The target is a ParB/Sulfiredoxin domain-containing protein from Nitrosomonas. Its binding site lies mainly on helices near the C-terminus, where leucines and phenylalanines form a hydrophobic surface bordered by charged residues.

Target sequence: MKNSTKNNIIKVSSLELDLNLIDEDPDQPRTEFDPVRLQELSDTIRLRGVKTPISVHPHPKIEGRFILNHGARRFRASLLAKKKTIPAFIDTDYSKVDQIIENLQRDALTPREIADFIGYQYSKGFRNVEISKMIGKSPAFVSQHYLLLNLPKSIAAVFDAGRTQDVIVINSLVNAFKEAPEIVIDWLNNSEQEITRGSVKILRQFIKTEGKQIVETNSEPNTKTPNSKKKENKLYYSTDELLFLLNKFHKKIDSQNQFLAKALDNLTKQERNNLSTLLDKLVNFAKE

The starting design is a three-helix minibinder of 64 residues: PTEKERRKDFFKTLAAFAYQATTIMSRNGIISDDEAEEFYEMAAVIRKSDSARAMKKFIKILFN

Computed backbone of the complex, before any changes:
């Protein structure tokens, strides 16, 4: 009785429901049953009836009709057995929430579909924590997906074009856009720019104008930088191949003057001194 | 210092410069992760070189 003091709670009892009033859910994938096993169940139902009631909910638009929640095998076997009625529980608190949660846990929903569901729950008055408990995800997951419903145009274009579908990357871009919208727009307009968690992290650090917190990637040679060592391991480079790469590197320094000038202005004193020392040494080699 | 020692110092200096410039460009979103990997790999290979022919060509590219 403790949890059943809710208004309009139907007592948990079954009734014999006319099979003609029951529809299978048109929005659900149709389950295929083994015909031999279905016929065996039908034969049992013909003799003994259905013992375990099916679950249905009232049709949202057609009064007096019902949509099947559970028991499709028993429902179809009862039709094969030419029964007129079936024992059923009527679930008046039914929602599609359980179906959506199952699909979400199977990774069968797109980020947009997840966002739409979350937006719908917000419109019904649920809070972030309540939605997170409902779907078995963190509050961060809920807020990250909700953001997809109201993206700035430039970021929406990136998401819609499929340049990234990573929700965490999209959220980072939105945060960067709030701080420096013109820088983010210019960065996104570079069609050669890959949009990854790493590249957006660097963009955000640049926007803060504080290269002061240079992550200690040890500037000594170390091996933790390359993530692409799974690609072709080229053991040797010819002098001409190295010259090609060096020329590509040099052109990149020259061609990105707007961002590079701002990046160079925002170097730490230590970074500036290190680069100046190395450049001075290189110039000395050229003079000899 | 011997000529061989000078060439090794040049290539180590060039590799260090390329490594740091690549890190700064990558951090600021100027180059892609794939481009940065190419440049890091270039720096690692150059660091081991002592070729007089390559040194001469590299100086020409960088300062001409």
């Amino acid at each position: 009785m403790k949890n059943s003091t809710k208004n309009n709670i139907i007592k948990v009892s079954s009734l014999e429901l006319d099979l003609n009033l029951i529809d299978e859910d048109p929005d659900q994938p149709r389950t295929e049953f083994d015909p031999v096993r279905l016929q065996e169940l039908s034969d049992t139902i013909r003799l003994r009836g259905v013992k375990t009631p099916i679950s249905v909910h009232p049709h949202p638009k057609i009064e007096g009709r019902f949509i099947l929640n559970h028991g499709a095998r028993r429902f179809r076997a009862s039709l094969l057995a030419k029964k007129k009625t079936i024992p059923a529980f009527i679930d008046t608190d039914y929602s599609k929430v359980d179906q959506i949660i199952e699909n979400l846990q199977r990774d069968a929903l797109t980020p947009r579909e997840i966002a739409d569901f979350i937006g719908y729950q917000y419109s019904k008055g649920f809070r972030n924590v309540e939605i997170s408990k409902m779907i078995g995800k963190s509050p961060a997951f809920v807020s990250q997906h909700y953001l997809l419903l109201n993206l700035p145009k430039s970021i929406a274009a990136v998401f819609d074009a499929g340049r990234t579908q990573d929700v965490i990357v999209i959220n980072s871009l939105v945060n960067a856009f709030k701080e420096a919208p013109e820088i983010v727009i210019d960065w996104l307009n570079n069609s050669e720019q890959e949009i990854t968690r790493g590249s957006v992290k660097i963009l955000r650090q640049f926007i803060k104008t504080e290269g002061k917190q240079i992550v200690e990637t040890n500037s000594e040679p170390n091996t933790k930088t390359p993530n692409s060592k799974k690609k072709e391991n080229k053991l040797y480079y010819s002098t001409d191949e190295l010259l090609f790469l060096l020329n590509k590197f040099h052109k990149k320094i020259d061609s990105q003057n707007q961002f590079l000038a701002k990046a160079l202005d925002n170097l730490t004193k230590q970074e500036r001194n290190n680069l100046s020392t190395l450049l001075d040494k290189l110039v000395n080699f050229a003079k000899e | 210092p011997t000529e061989k020692e000078r060439r090794k110092d040049f290539f180590k200096t060039l590799a260090a410069f390329a490594y740091q410039a690549t890190t700064i460009m990558s951090r600021n979103g100027i180059i892609s992760d794939d481009e940065a990997e190419e440049f890091y790999e270039m720096a690692a290979v150059i660091r081991k070189s002592d070729s007089a022919r390559a040194m001469k060509k590299f100086i020409k590219i960088l300062f001409n």

Every complex here is a computed model, so structures and binding outcomes are predictions rather than measurements. Each variant is made from the parent sequence, meaning the best design so far. Residues cited with numbers up to 64 are the binder's, and all higher numbers are the target's.

## Q20F and F39H

Binder Gln20, in helix 1, grazes target Asn274, Leu275 and Leu278, while Phe39, in helix 2, rests against Lys248 and Phe249. Could you tell whether Q20F with F39H loses or gains predicted affinity relative to the starting design?

It loses a great deal of predicted affinity, and both mutations are dropped. The binder can no longer be placed reliably on the target. A polar histidine may suit Phe249 poorly, but the two effects cannot be separated.

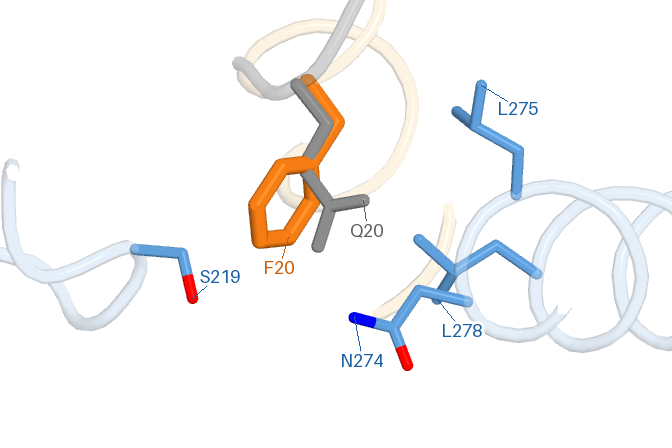
Q20F beside target Asn274, Leu275 and Leu278, with the old side chain gray, the new one orange and target residues blue. Each close-up shows one of several predicted models, with close polar atoms joined by dashes; some don't hold up in repeat predictions, and the text doesn't count them.

## A54L

Binder Ala54, in helix 3, only just reaches target Thr239. Does A54L retain, exceed or fall short of the parent sequence's predicted binding?

It is predicted to exceed it, and A54L is carried forward. Leucine brushes both Thr239 and Leu242, and the binder shifts. These light contacts explain little, though a longer nonpolar side chain may help seat the helix.

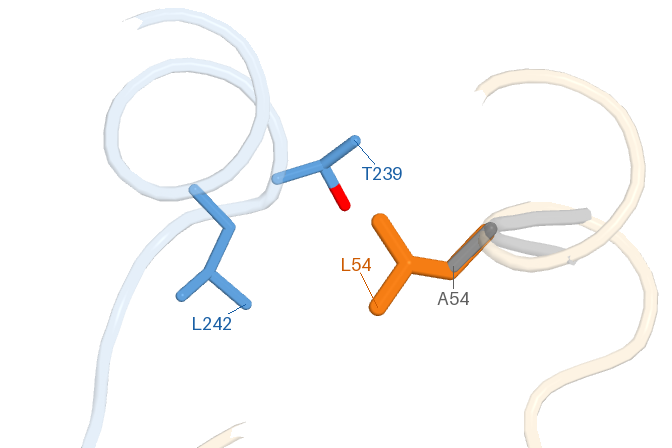
A54L beside target Thr239 and Leu242.

## F63Y

Near the end of helix 3, binder Phe63 lies against target Leu282, Val283 and Ala286. How does F63Y change predicted affinity?

It lowers predicted affinity, so phenylalanine stays. In a shifted pose, tyrosine keeps Ala286 and hydrogen-bonds to the Leu282 backbone, but stops packing against Leu282 and Val283. The new bond probably fails to repay the lost hydrophobic contact.

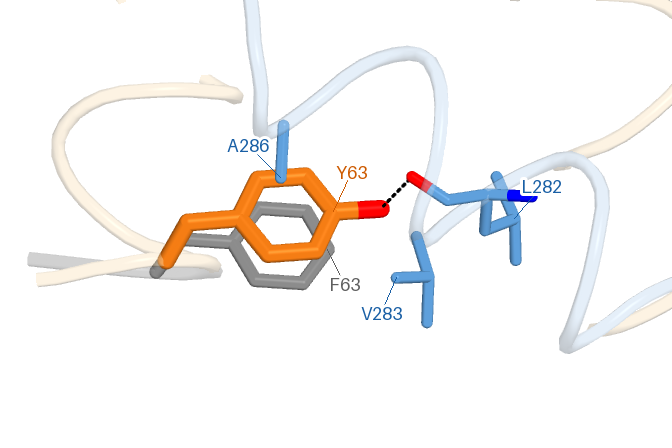
F63Y beside target Leu282, Val283 and Ala286.

## E38K and F58M

Binder Glu38, in helix 2, touches target Leu245 and forms a salt bridge with Lys248. Phe58, in helix 3, meets Leu242, Leu243 and Leu246. Would you expect E38K with F58M to lose or gain affinity?

It gains predicted affinity, and both mutations join the parent sequence. Lys38 keeps Leu245 but loses the salt bridge, while Met58 meets the same leucines. As the binder shifts, Ile30 reaches target Gln256 and Leu54 reaches Leu243. Flexible methionine may fit the leucines better than a rigid ring, although neither mutation can take sole credit.

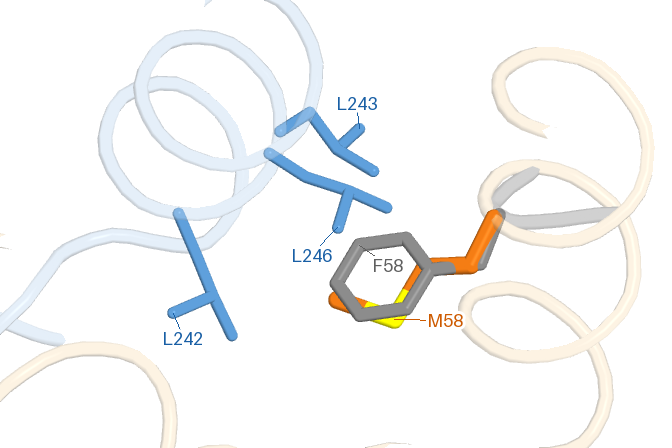
F58M beside target Leu242, Leu243 and Leu246.

## E37V and I61T

Binder Glu37, in helix 2, has no lasting target contact, while Ile61, in helix 3, touches Leu243, Leu246 and Asn247. Does E37V with I61T retain, exceed or fall short of the parent sequence's modeled binding?

It roughly retains it in the model, and neither mutation is kept. Val37 finds no steady partner, and Thr61 keeps Leu246 and Asn247. In the shifted pose, positions 54 and 61 lose Leu243, but binder Ile24 gains Leu275, which may compensate.

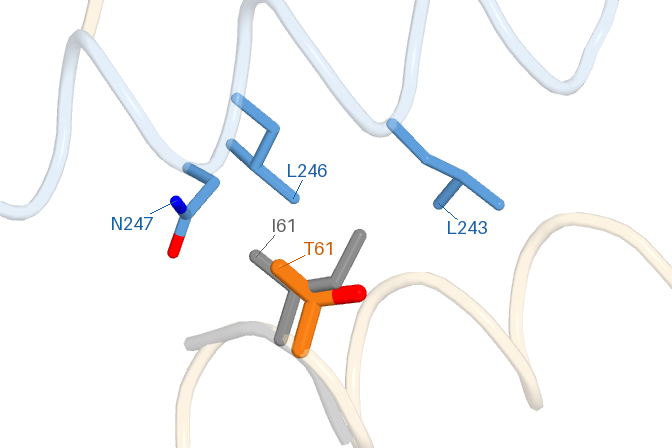
I61T beside target Leu243, Leu246 and Asn247.

## Q20H

Binder Gln20 now skims target Glu271, Asn274, Leu275 and Leu278. How does Q20H change predicted affinity?

It leaves predicted affinity about unchanged, and glutamine stays. Histidine lightly touches the same residues except Glu271, which suggests that either polar side chain contributes little here.

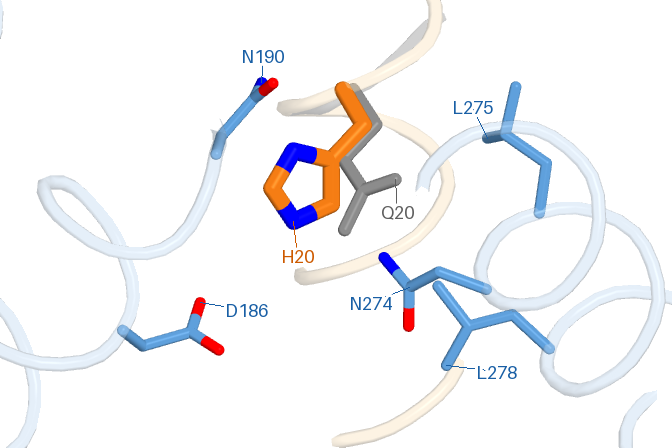
Q20H beside target Asn274, Leu275 and Leu278.

## F10W

Binder Phe10, in helix 1, sits against target Leu282 and Phe285. Can you say whether F10W loses or gains predicted affinity?

It loses predicted affinity and is set aside. Tryptophan keeps both partners and hydrogen-bonds to the Leu282 backbone, but the binder moves. Its Asp9 loses a salt bridge with Lys281 and contact with Phe285, and Ile30 leaves Gln256. The larger ring seems to fit only at the expense of other contacts.

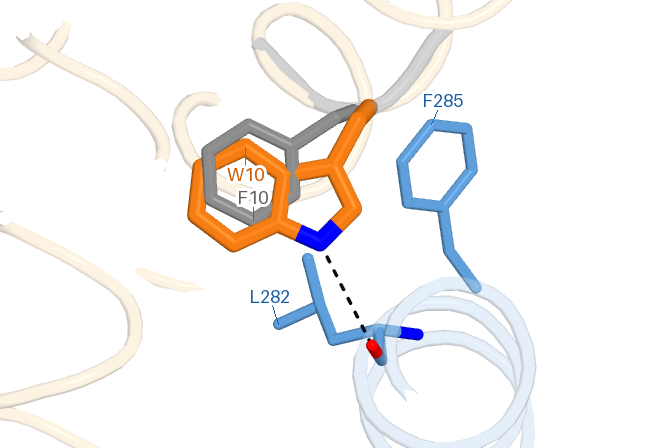
F10W beside target Leu282 and Phe285.

## A16I

Binder Ala16, in helix 1, contacts target Leu278. Is A16I expected to retain, exceed or fall short of the parent sequence's binding?

It is expected to roughly retain it, so alanine stays. Isoleucine still meets Leu278. A shift brings binder Tyr19 onto Phe206 and Ile24 onto Leu275, while Ile30 loses Gln256, so the changes may cancel out.

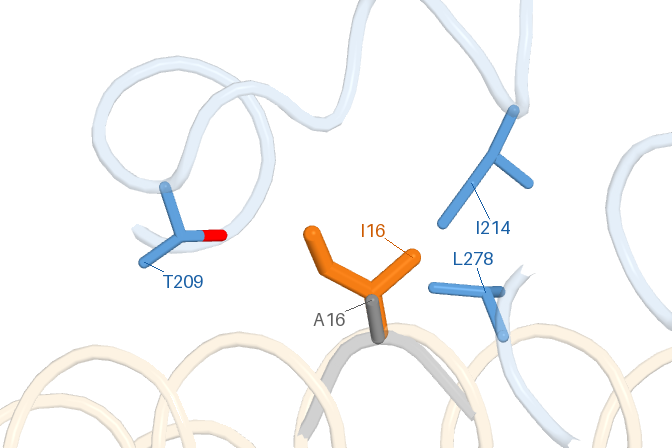
A16I beside target Thr209, Ile214 and Leu278.

## R53K

Binder Arg53, in helix 3, has no consistent partner on the target. How does R53K change predicted affinity?

Predicted affinity hardly changes, and the mutation is not kept. Lysine preserves the charge and likewise lacks a partner, which probably explains the tolerance. Binder Ile46 loses its contact with Leu242 at no evident cost.

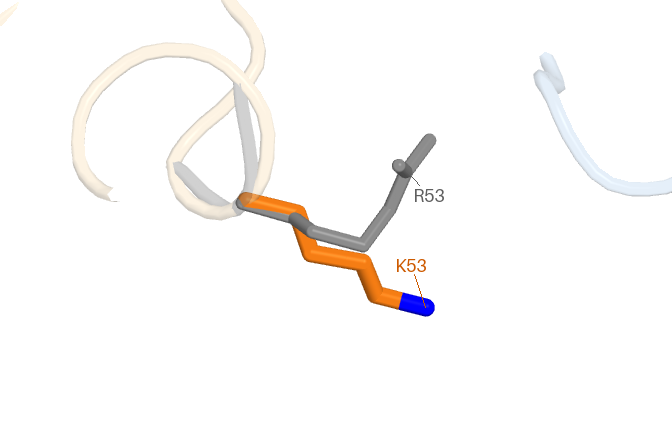
R53K, with no target residue close enough to be drawn.

## I59V

Binder Ile59, in helix 3, leans on target Phe285 and Ala286. Would you predict that I59V loses or gains affinity?

The prediction is neither gain nor loss, and isoleucine stays. The shorter valine keeps Ala286 but loses Phe285, and binder Ile30 loses Gln256. Other binder residues, including Phe10, may cover Phe285 well enough.

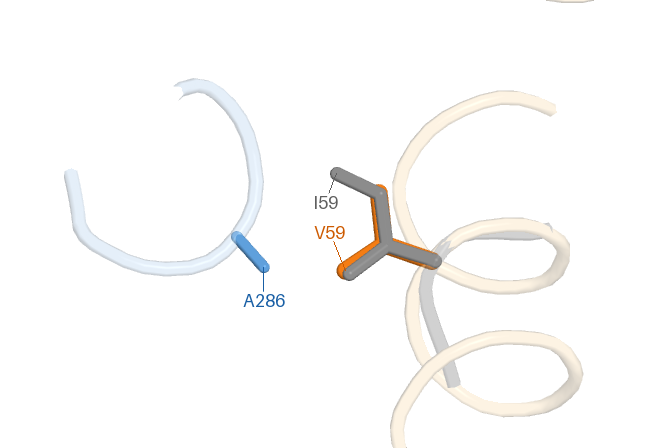
I59V beside target Ala286.

## A21G and L62V

Binder Ala21, in helix 1, rests on target Phe249. Leu62, in helix 3, contacts Leu246 and makes a backbone hydrogen bond to His250. Does A21G with L62V retain, exceed or fall short of the parent sequence's predicted binding?

It is predicted to fall far short, and both mutations are discarded. Gly21 scarcely reaches Phe249, and Val62 keeps Leu246 without the hydrogen bond. Both replacements are smaller and less favorable in helices, so either could loosen the interface.

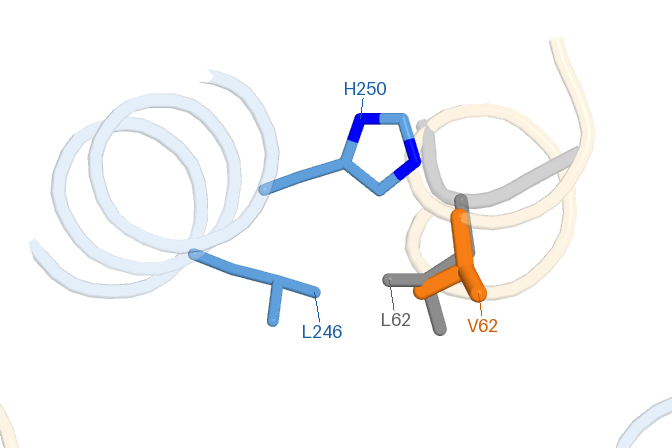
L62V beside target Leu246 and His250.

## R6Q and F63R

Binder Arg6, in helix 1, lies against target Phe285 and forms a salt bridge with Glu288. Phe63 covers Leu282, Val283 and Ala286. How do R6Q and F63R together change predicted affinity?

They lower predicted affinity, and neither is kept. Gln6 merely grazes Phe285. Arg63 takes over the Glu288 salt bridge and hydrogen-bonds to the Ala286 backbone, but leaves Leu282 and Val283. New contacts elsewhere, such as binder Leu14 with Leu246, apparently do not compensate. As with F63Y, lost hydrophobic packing is a plausible cause, though R6Q may contribute.

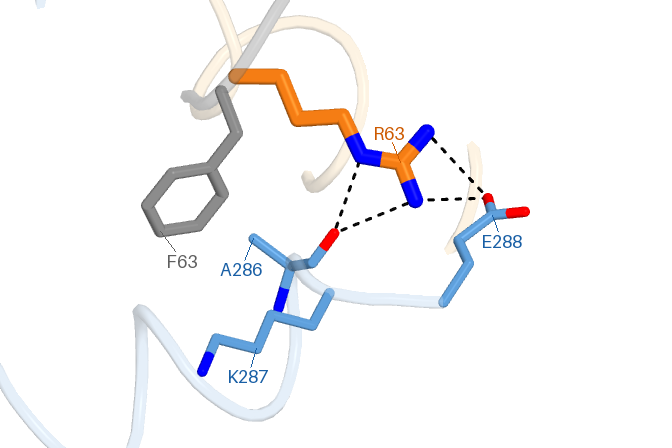
F63R beside target Ala286, Lys287 and Glu288.

## M42I

Binder Met42, in helix 2, nestles among target Leu245, Leu246 and Phe249. Could you tell whether M42I loses or gains predicted affinity?

Predicted affinity falls sharply, so methionine stays. No dependable pose emerges from which to read new contacts. Isoleucine is also hydrophobic, but it branches next to the backbone and may not fit where a long, flexible chain does.

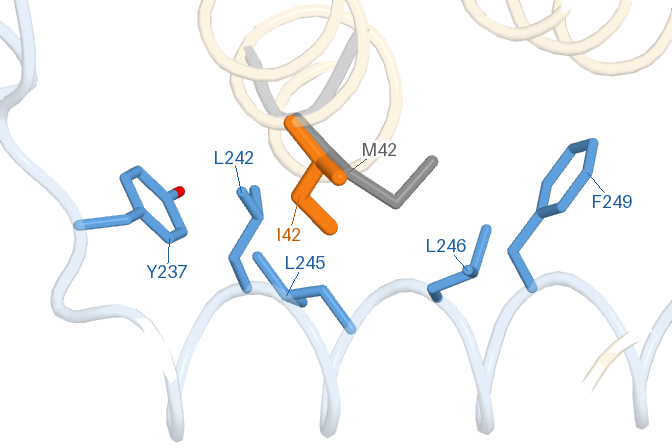
M42I beside target Leu245, Leu246 and Phe249.

## A21L

Binder Ala21 meets target Phe249 with a side chain that is just a methyl group. Does A21L retain, exceed or fall short of the parent sequence's predicted binding?

It is predicted to exceed it, and A21L joins the parent sequence. Leucine keeps Phe249 and extends to Ile253 and Leu260, probably filling hydrophobic space that alanine leaves empty. That seems to outweigh the costs of a shifted pose, in which binder Phe17 loses Phe249, Met25 loses Ile253, and Lys38 approaches the like-charged Lys248.

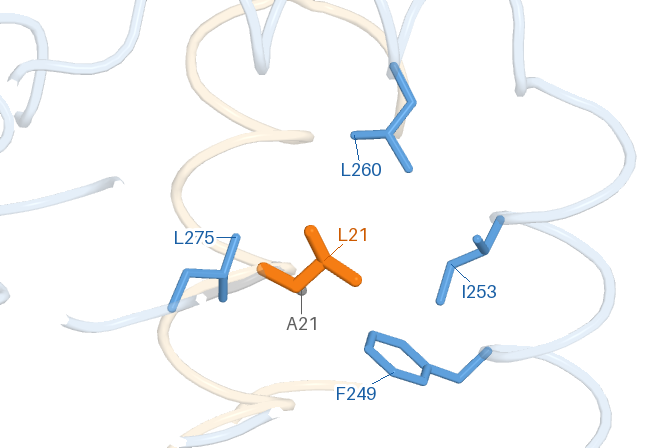
A21L beside target Phe249, Ile253 and Leu260.

## K38E and A43V

In helix 2, binder Lys38 sits near target Lys248, while Ala43 makes no regular target contact. How do K38E and A43V together change predicted affinity?

They leave predicted affinity much the same, and neither is adopted. Glu38 restores the salt bridge, and Val43 finds no steady partner. Binder Met25 regains Ile253, while Glu41 stops packing against Tyr237. The bridge may be worth little, which would point to F58M in the earlier gain, but A43V leaves this uncertain.

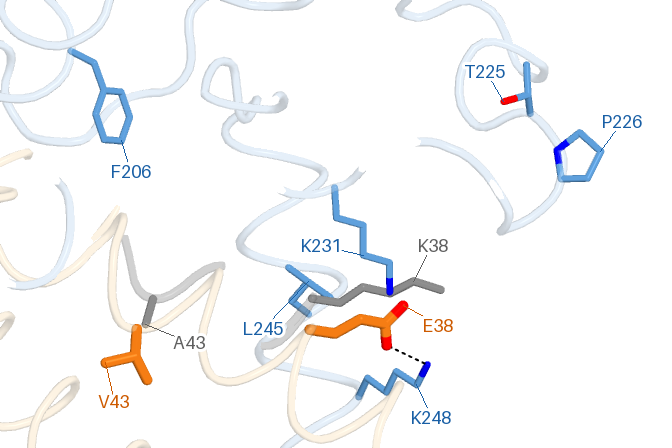
K38E and A43V with target residues including Phe206, Leu245 and Lys248.

## R27N and I30Q

Binder Arg27, in helix 1, forms a salt bridge with target Glu271. Ile30, in the following loop, contacts Gln256, Phe259 and Leu260. Would you expect R27N with I30Q to lose or gain affinity?

The predicted loss is large, and the parent sequence stands. The binder shifts, and Asn27 has no lasting partner. Gln30 hydrogen-bonds to Gln256 and keeps Phe259, but loses Leu260. The broken charge pair, the added polarity on a hydrophobic patch, or both could be responsible.

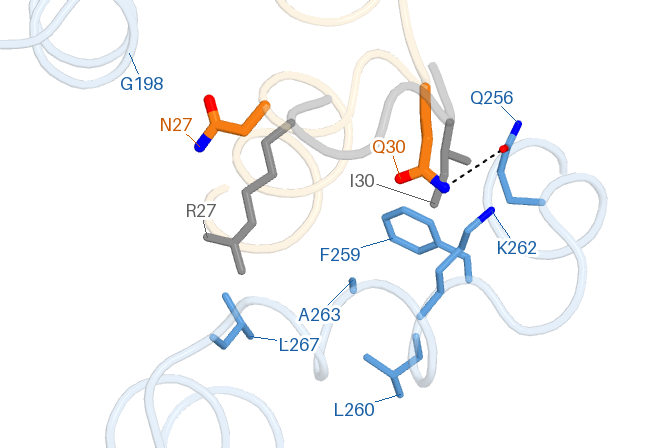
R27N and I30Q with target residues including Gln256, Phe259 and Leu260.

## The final design and its interface

The best design carries A21L, E38K, A54L and F58M, and is predicted to bind far better than the starting design.

Final sequence: PTEKERRKDFFKTLAAFAYQLTTIMSRNGIISDDEAEKFYEMAAVIRKSDSARLMKKMIKILFN

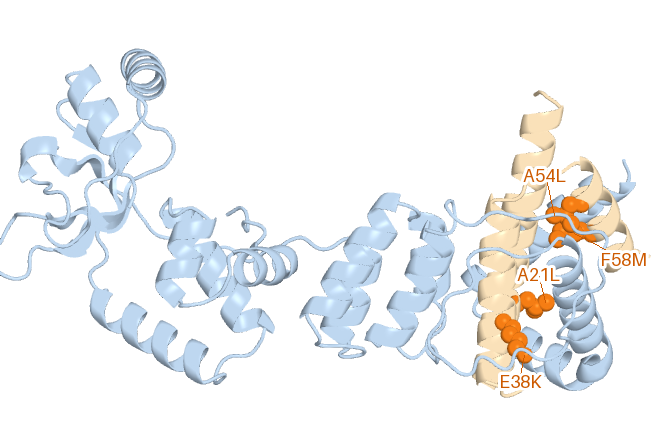
The final complex, with the target pale blue, the binder pale orange and side chains that differ from the start as orange spheres.

The predictions favor a hydrophobic face with closely matched side-chain shapes. Around target Phe249, they prefer leucine at binder position 21 and methionine at 42. Against Leu282 and its neighbors, they prefer phenylalanine at 10 and 63. Near Leu242 and Leu243, they favor leucine at 54, while methionine at 58 is supported only together with E38K.

Arg6, Arg27, Ile30, Phe39 and Leu62 are prudent to keep, though the evidence comes from paired mutations. The substitutions tried at 16, 37, 43, 53, 59 and 61 appear tolerated, as do histidine at 20 and either charge at 38. The predictions argue against branching near the backbone at 42, shrinking 21 and 62 together, enlarging the ring at 10, and trading hydrophobic packing at 63 for polar bonds.